# Minibinder variants against acyl-coenzyme A thioesterase 13

The target is acyl-coenzyme A thioesterase 13 from Tylenchomorpha.

Target sequence: MSTNKYLNTIKDLYKVYAISKNFQRCAEKCRVVEVEEGRVKVEMEVEEKHTNPFGTLHGGMTATLVDIVTTTALMATPQGKAGVTVDLTVSYLAPARIGETILIDAWVTKLGRTLSYTSADVYRKVDNTKIATALHTKAFPIMKN

Starting binder: SEPALSKDELLKLIEEVREEFSDEDYEKAQLAAEIFLSDPERGLGKSGFNVFMYALAVLSPGPPELSKAQKKLAKKVEKLLKKKQ

Co-folded model of the target and the binder:
């Protein structure tokens, strides 16, 4: 399988996330698995810092990862734009625990001029159990100078 | 094939607008260029440059609008990419 033109750019963006001092640092432990036009898949091992007091992946962490990964799927398009979040909906279906690896699979469902629609599914890698499903709508507002 | 910038070309354009960057933001622009163009066989096309500009904002967070330096750099990059078509 040949490397597409988005793969290395998205991998490099995650390297920047890993050295960031802002909220994008939440993705510091993500490893890029696949990139295609409008689609990004990453994996991450659940560590203690990602969990609630009961040792399961925090729902807020899942939502943050979905936000980040769907945004990078959107940036893996000819426009290369991140946009701003209009709506983020996450349905939590099963837990993930410390030591488990999750897969976040995100894709653009519709790329519009003003609004873009993205989706994500999150899986437990060992058994492919879907642990979350999500919708993320992003806007590209027209900015006046 | 699509037009693209090499690392040397991007670094040259960053240097041409050096005075518009603070010292800190200049160092971050160089770091981002090293990350994005670490492989000398790679180039940075238009979509890749838009992602690079987002990466600069990640390293130097601020207002949502582009800085004067970033606007000048983007204009120079766009001009060079058009020249390569």
């Amino acid at each position: 399988m040949s490397t597409n033109k988005y793969l290395n750019t998205i991998k490099d963006l995650y390297k920047v996330y890993a050295i960031s001092k802002n909220f994008q640092r939440c993705a510091e432990k993500c490893r890029v698995v696949e990139v295609e036009e409008g689609r990004v898949k990453v994996e991450m091992e659940v560590e203690e810092k990602h969990t609630n007091p009961f040792g399961t992946l925090h729902g807020g962490m899942t939502a943050t990862l979905v936000d980040i990964v769907t945004t990078t799927a959107l940036m893996a398009t000819p426009q290369g734009k991140a946009g701003v979040t209009v709506d983020l909906t996450v349905s939590y279906l099963a837990p993930a625990r410390i030591g488990e690896t999750i897969l976040i699979d995100a894709w653009v469902t519709k790329l519009g001029r003003t609004l873009s629609y993205t989706s994500a599914d999150v899986y437990r890698k060992v058994d492919n159990t879907k642990i979350a499903t999500a919708l993320h709508t992003k806007a590209f507002p027209i900015m006046k100078n | 094939s699509e037009p693209a910038l090499s690392k040397d070309e991007l670094l040259k354009l960053i240097e041409e607008v050096r005075e518009e960057f603070s010292d800190e933001d200049y160092e971050k622009a160089q770091l981002a260029a090293e990350i994005f163009l670490s492989d000398p066989e790679r180039g940075l096309g238009k979509s890749g440059f838009n992602v690079f500009m987002y990466a600069l904002a990640v390293l130097s967070p601020g207002p949502p609008e582009l800085s004067k330096a970033q606007k000048k750099l983007a204009k120079k990059v766009e001009k060079l990419l058009k020249k390569k078509q």

All structures and outcomes here are computed rather than measured, with each effect drawn from a comparison of predicted interfaces.

1. Problem: Binder Q30 (helix 2) and G43 (loop) make no lasting target contact. Would the Q30K/G43R variant be predicted to bind better or worse than the starting design, the first reference? Solution: Better, and it becomes the reference. Neither new residue engages the target steadily, so contacts do not explain the gain.

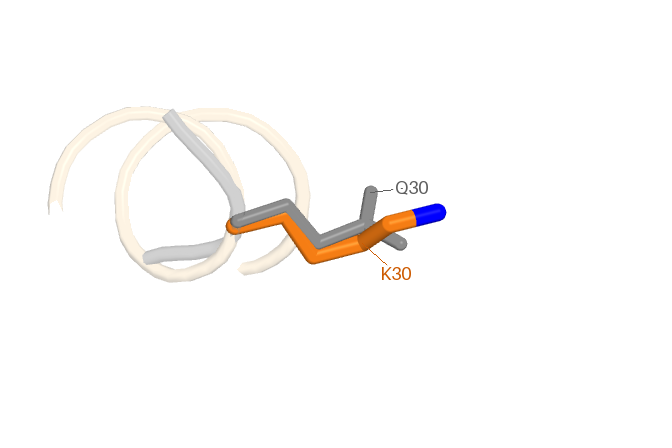
Q30K, with the old side chain gray and the new one orange; target residues, otherwise blue, are too distant to appear. In every panel, a dashed line is a polar contact in that particular model; the text goes by what most predictions agree on, which may be fewer bonds.

2. Problem: Binder I35 (helix 2) touches target D12, K15 and V16. Binder V58 (helix 3) touches target V16, Y17 and Q24, and its backbone hydrogen-bonds to N22. Does I35N/V58T make a better or worse predicted binder? Solution: A far worse one. N35 only grazes target D12, and T58 keeps just V16 and Y17. Both polar replacements probably weaken hydrophobic packing.

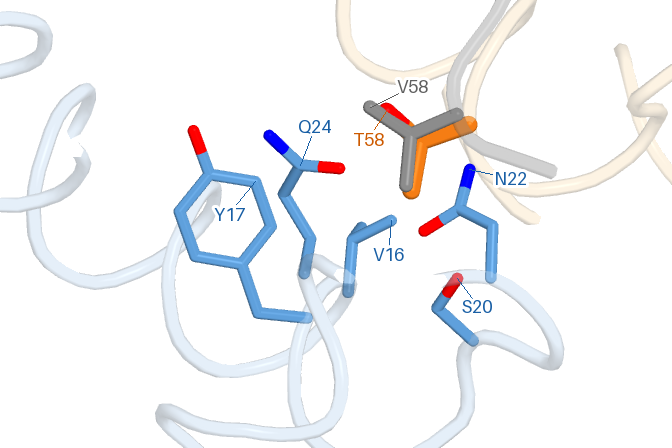
V58T beside target V16, Y17, N22 and Q24.

3. Problem: Binder N50 (helix 3) touches target G80 and hydrogen-bonds to the Q79 backbone, while binder V58 covers target V16, Y17 and Q24. Does N50T/V58M improve predicted affinity? Solution: No, it is poorer. T50 meets target G80 and K81 without the bond, M58 shifts to N22 and Q24, and binder Y54 loses its bond to Q24. Either mutation could be responsible.

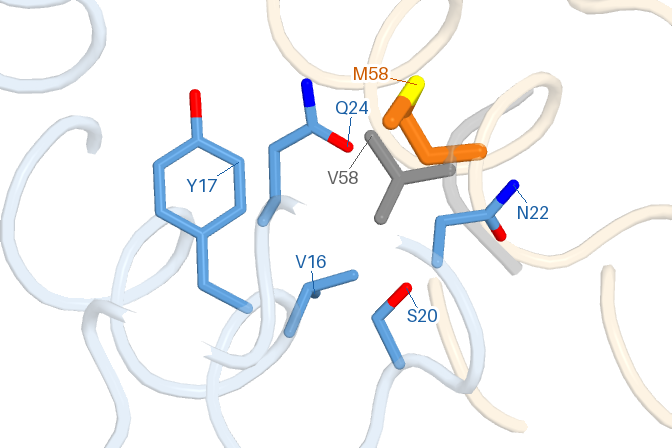
V58M near target V16, Y17, N22 and Q24.

4. Problem: From those same contacts, would N50H/V58A be expected to bind better or worse than the reference? Solution: Far worse. H50 preserves the asparagine's contacts. A58 makes backbone hydrogen bonds to target S20 and N22 but packs against Y17 alone, suggesting that alanine is too small.

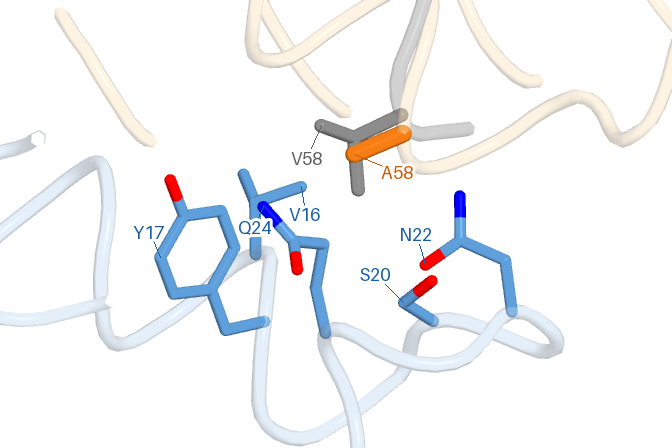
V58A with target Y17, S20 and N22.

5. Problem: Binder R42 (loop) touches target N8 and forms a salt bridge with D12. Binder V51 (helix 3) touches target T9, L13 and G80. Is R42K/V51I a better or worse binder in the prediction? Solution: Neither; it stays comparable and is not kept. K42 retains the bridge, and I51 trades target G80 for M75. Conserving charge and hydrophobicity apparently suffices.

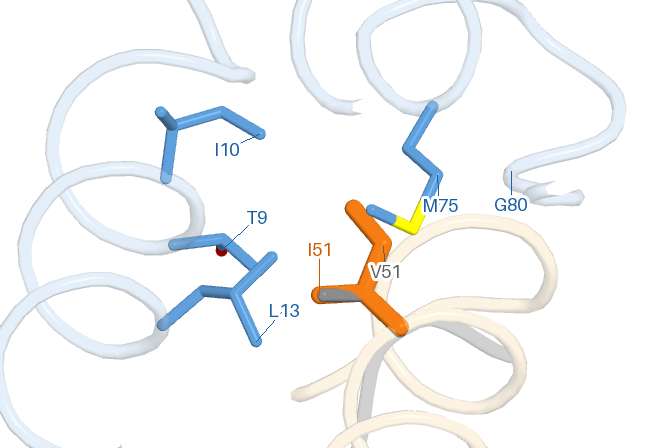
V51I among target T9, L13, M75 and G80.

6. Problem: Binder R42 pairs with target D12, while binder E78 (helix 4) has no stable target contact. Does R42K/E78R raise predicted affinity? Solution: No, it is about equal, and the reference stands. R78 stays off the interface. K42 again keeps the bridge without touching target N8, so that contact seems dispensable.

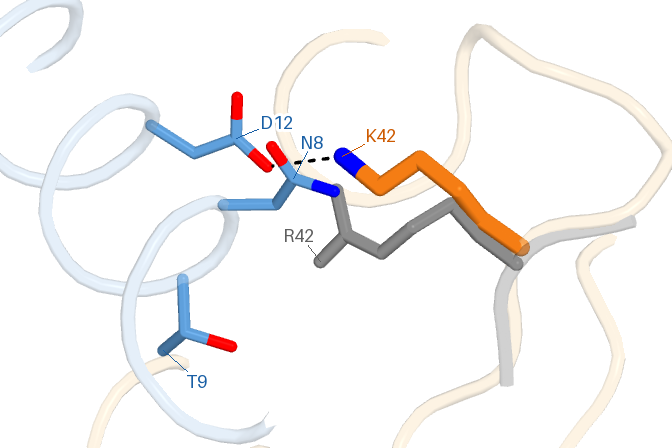
R42K beside target N8, T9 and D12.

7. Problem: Binder S47 (helix 3) rests on target P78, and binder S67 (helix 4) has no steady partner on the target. Would S47T/S67Q be predicted to bind better or worse? Solution: Better, and both mutations join the reference. T47 keeps target P78, hydrogen-bonds to its backbone and reaches Y6. Q67 gains no contact, so threonine's added methyl is the likelier cause, though it is not tested alone.

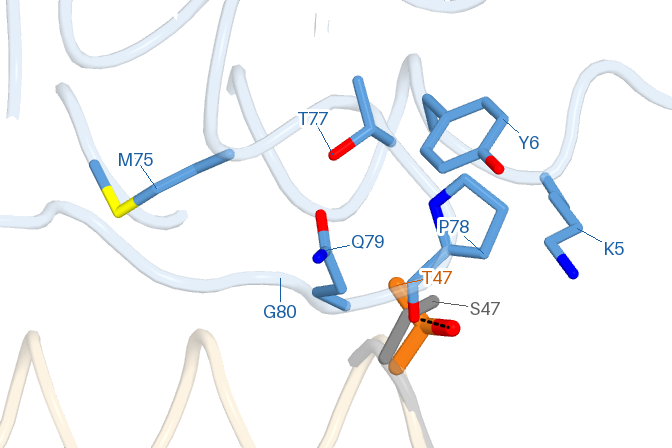
S47T near target Y6 and P78.

8. Problem: In helix 3, binder A55 touches target V16, and binder L59 touches target V16 and I19. Does A55R/L59F make a better or worse predicted binder? Solution: A far worse one. The complex cannot be modelled with confidence, so the new contacts are unknown. The larger side chains may crowd the target helix.

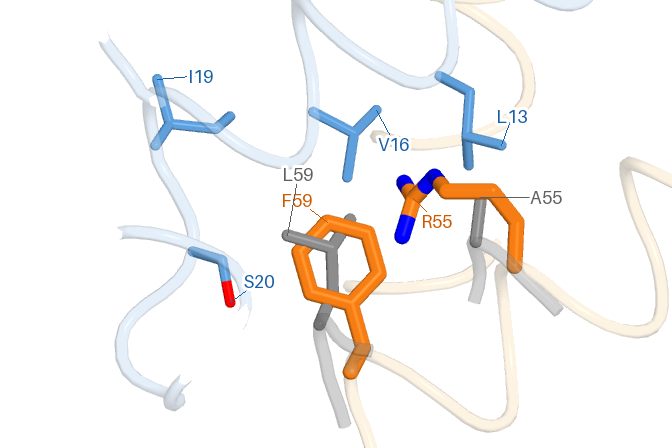
A55R and L59F with target L13, V16, I19 and S20.

9. Problem: Binder V58 and L59 together cover target V16, Y17, I19 and Q24. Does V58S/L59V give better predicted affinity? Solution: No, much poorer. S58 makes only a backbone hydrogen bond to target S20, and V59 touches only I19. Both leave V16, and the reduced hydrophobic cover probably matters.

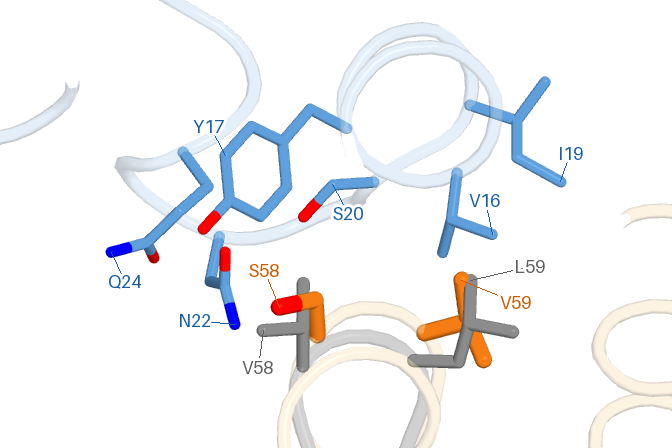
V58S and L59V near target V16, Y17, I19 and S20.

10. Problem: Binder I35 lies against target D12, K15 and V16, and binder T47 against target Y6 and P78. Would I35Y/T47Y be expected to bind better or worse? Solution: Worse than the reference. Y35 touches target K15 and I19. Y47 adds target T9, M75 and G80, and bonds to the backbone of M75 instead of P78. Broader contact apparently fails to replace the original fit.

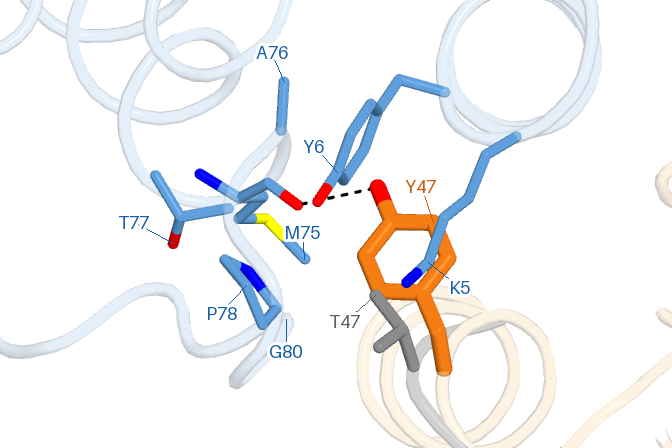
T47Y among target Y6, M75, P78 and G80.

11. Problem: Binder Y54 (helix 3) touches target L13, Y17, M75 and A82 and hydrogen-bonds to Q24. Binder L59 covers target V16 and I19. Is Y54I/L59H a better or worse binder as modelled? Solution: A far worse one. I54 reaches only target M75, K81 and A82, and H59 disengages. Losing the ring's reach and leucine's packing may both contribute.

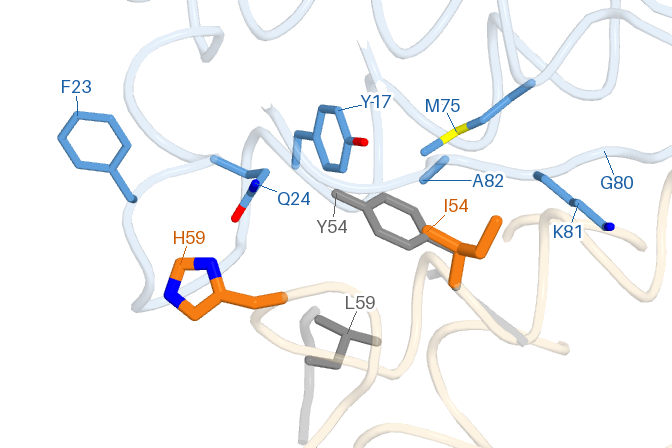
Y54I and L59H with target Y17, Q24, M75 and A82.

12. Problem: Binder R42 bridges to target D12, and binder V51 sits against target T9, L13 and G80. Does R42L/V51Y improve predicted affinity? Solution: No, it falls sharply. L42 loses contact. Y51 swaps target L13 for M75, bonding to its backbone, while binder T47 loses its packing and N50 its hydrogen bond. Lost charge and excess bulk are plausible causes.

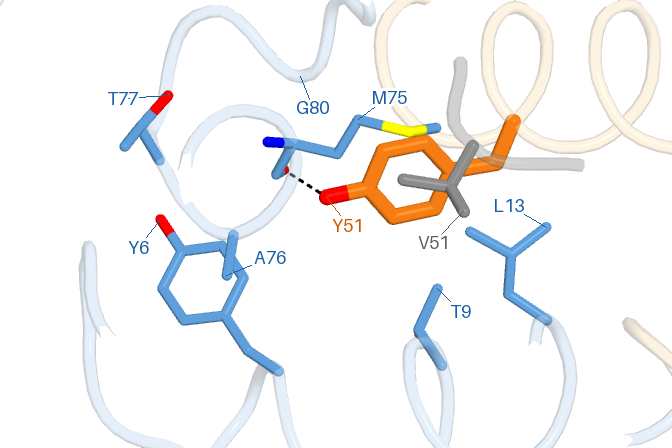
V51Y near target T9, L13, M75 and G80.

13. Problem: Binder V51 contacts target T9, L13 and G80, and binder L59 contacts target V16 and I19. Would V51Y/L59E be predicted to bind better or worse? Solution: Far worse. No reliable binding arrangement emerges, so contacts offer no explanation. Tyrosine may be too large, and glutamate generally suits hydrophobic surfaces poorly.

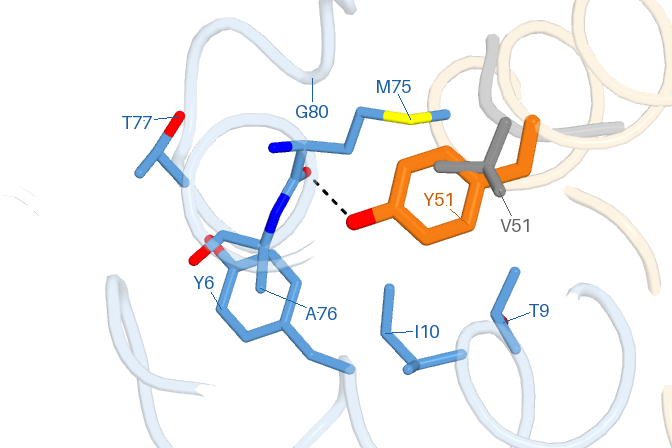
V51Y with target Y6, T9, M75 and G80.

14. Problem: Binder G48 (helix 3) just brushes target T9, and binder G62 (loop) makes no persistent contact. Does G48S/G62N make a better or worse predicted binder? Solution: A better one, which becomes the reference. S48 settles against target T9, N62 stays free, and binder F36 leaves target L13. Serine may fill a gap or steady the helix, but its effect is not isolated.

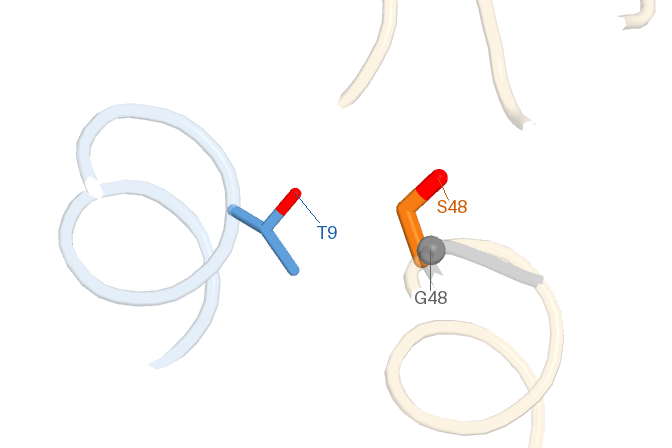
G48S beside target T9.

15. Problem: Binder I35 touches target D12, K15 and V16, and binder T47 holds target Y6 and P78. Does I35H/T47I raise predicted affinity? Solution: No, it is much poorer. H35 only skims target D12, K15 and I19. I47 keeps the packing but lacks a hydroxyl to bond with the target P78 backbone. Both losses probably count.

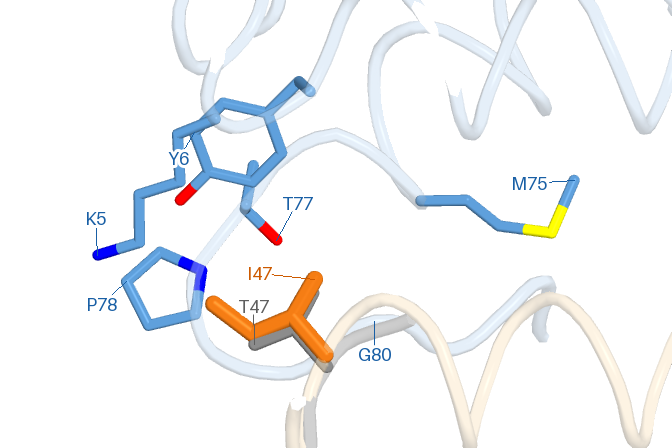
T47I near target Y6 and P78.

16. Problem: Binder T47 touches target Y6 and bonds to P78, while binder A55 meets target V16. Would T47F/A55V be expected to bind better or worse? Solution: Worse than the reference. V55 still meets V16, whereas F47 touches target Y6, T9, A76 and G80 and leaves P78. The missing hydrogen bond is again a likely factor.

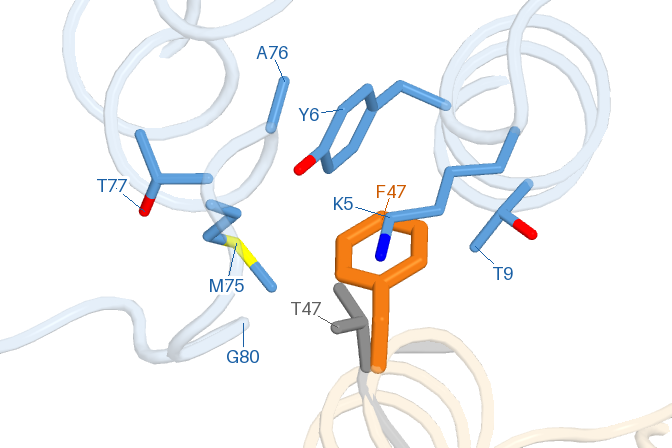
T47F among target Y6, T9, A76 and G80.

17. Problem: Binder F36 (helix 2) rests on target D12, with which binder R42 forms its salt bridge. Is F36L/R42N a better or worse predicted binder? Solution: A worse one. L36 still touches D12, but N42 only hydrogen-bonds to target N8, and binder S48 leaves target T9. A neutral amide seems a poor substitute for the charge.

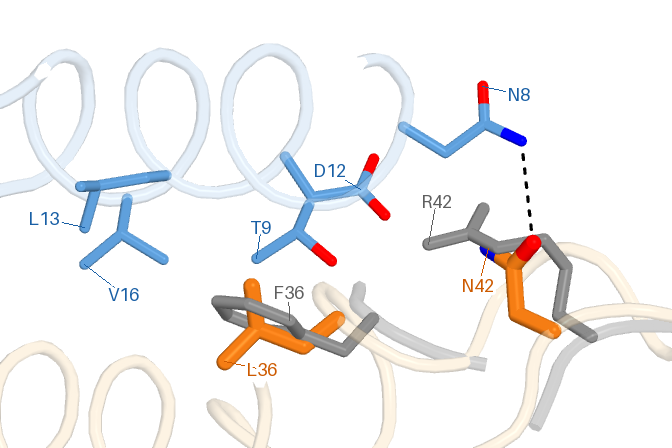
F36L and R42N with target N8, T9 and D12.

18. Problem: Binder F36 touches target D12, and binder V51 touches target T9, L13 and G80. Does F36N/V51Q give better predicted affinity? Solution: No, far poorer. N36 hardly reaches target T9 and D12. Q51 hydrogen-bonds to target T9 and the M75 backbone but leaves L13, and binder I35, T47 and S48 each lose packing. The new bonds apparently cannot offset those losses.

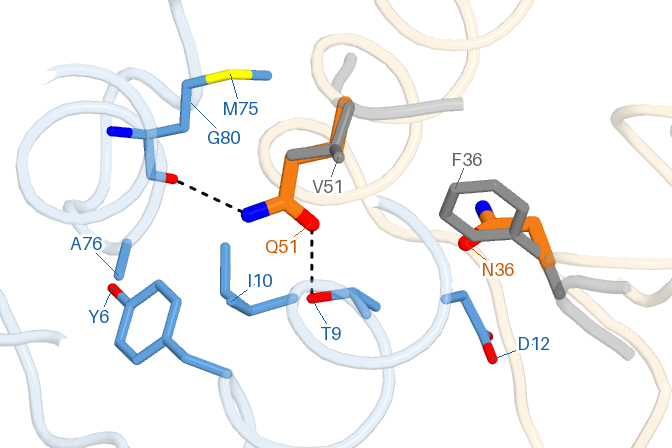
F36N and V51Q near target T9, D12 and M75.

The best design overall is variant 14, which carries Q30K, G43R, S47T, G48S, G62N and S67Q and is predicted to bind far better than the start.

Final sequence: SEPALSKDELLKLIEEVREEFSDEDYEKAKLAAEIFLSDPERRLGKTSFNVFMYALAVLSPNPPELQKAQKKLAKKVEKLLKKKQ

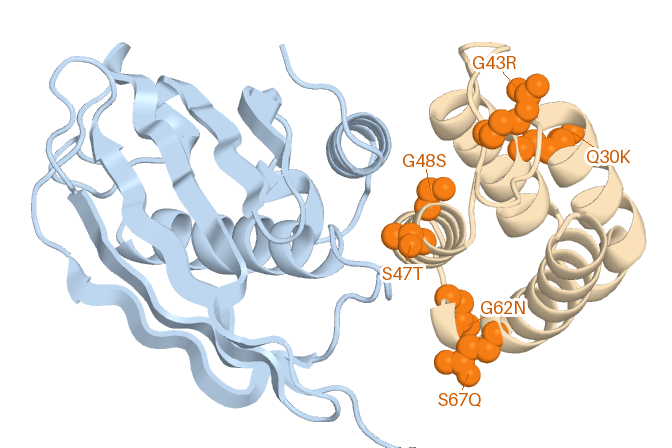
The final complex, with the target pale blue, the binder pale orange and side chains that differ from the start as orange spheres.

The predictions favor a closely fitted hydrophobic face over target L13, V16, Y17 and I19. Binder helix 3 supplies most of it, with valine or isoleucine at 51, tyrosine at 54, a small alanine at 55, valine at 58 and leucine at 59. Helix 2 adds L31, I35 and F36. Around this face, the favored binder residues are threonine at 47 to bond with the target P78 backbone, serine at 48 against target T9, a hydrogen-bond donor at 50 for the target Q79 backbone, and arginine or lysine at 42 opposite target D12.

Because the mutations come in pairs, these preferences are inferences. The predictions argue against polar replacements at binder 35, 51, 58 and 59, bulky ones at 47, 51 and 55, shrinking or lengthening V58, and removing the positive charge at 42.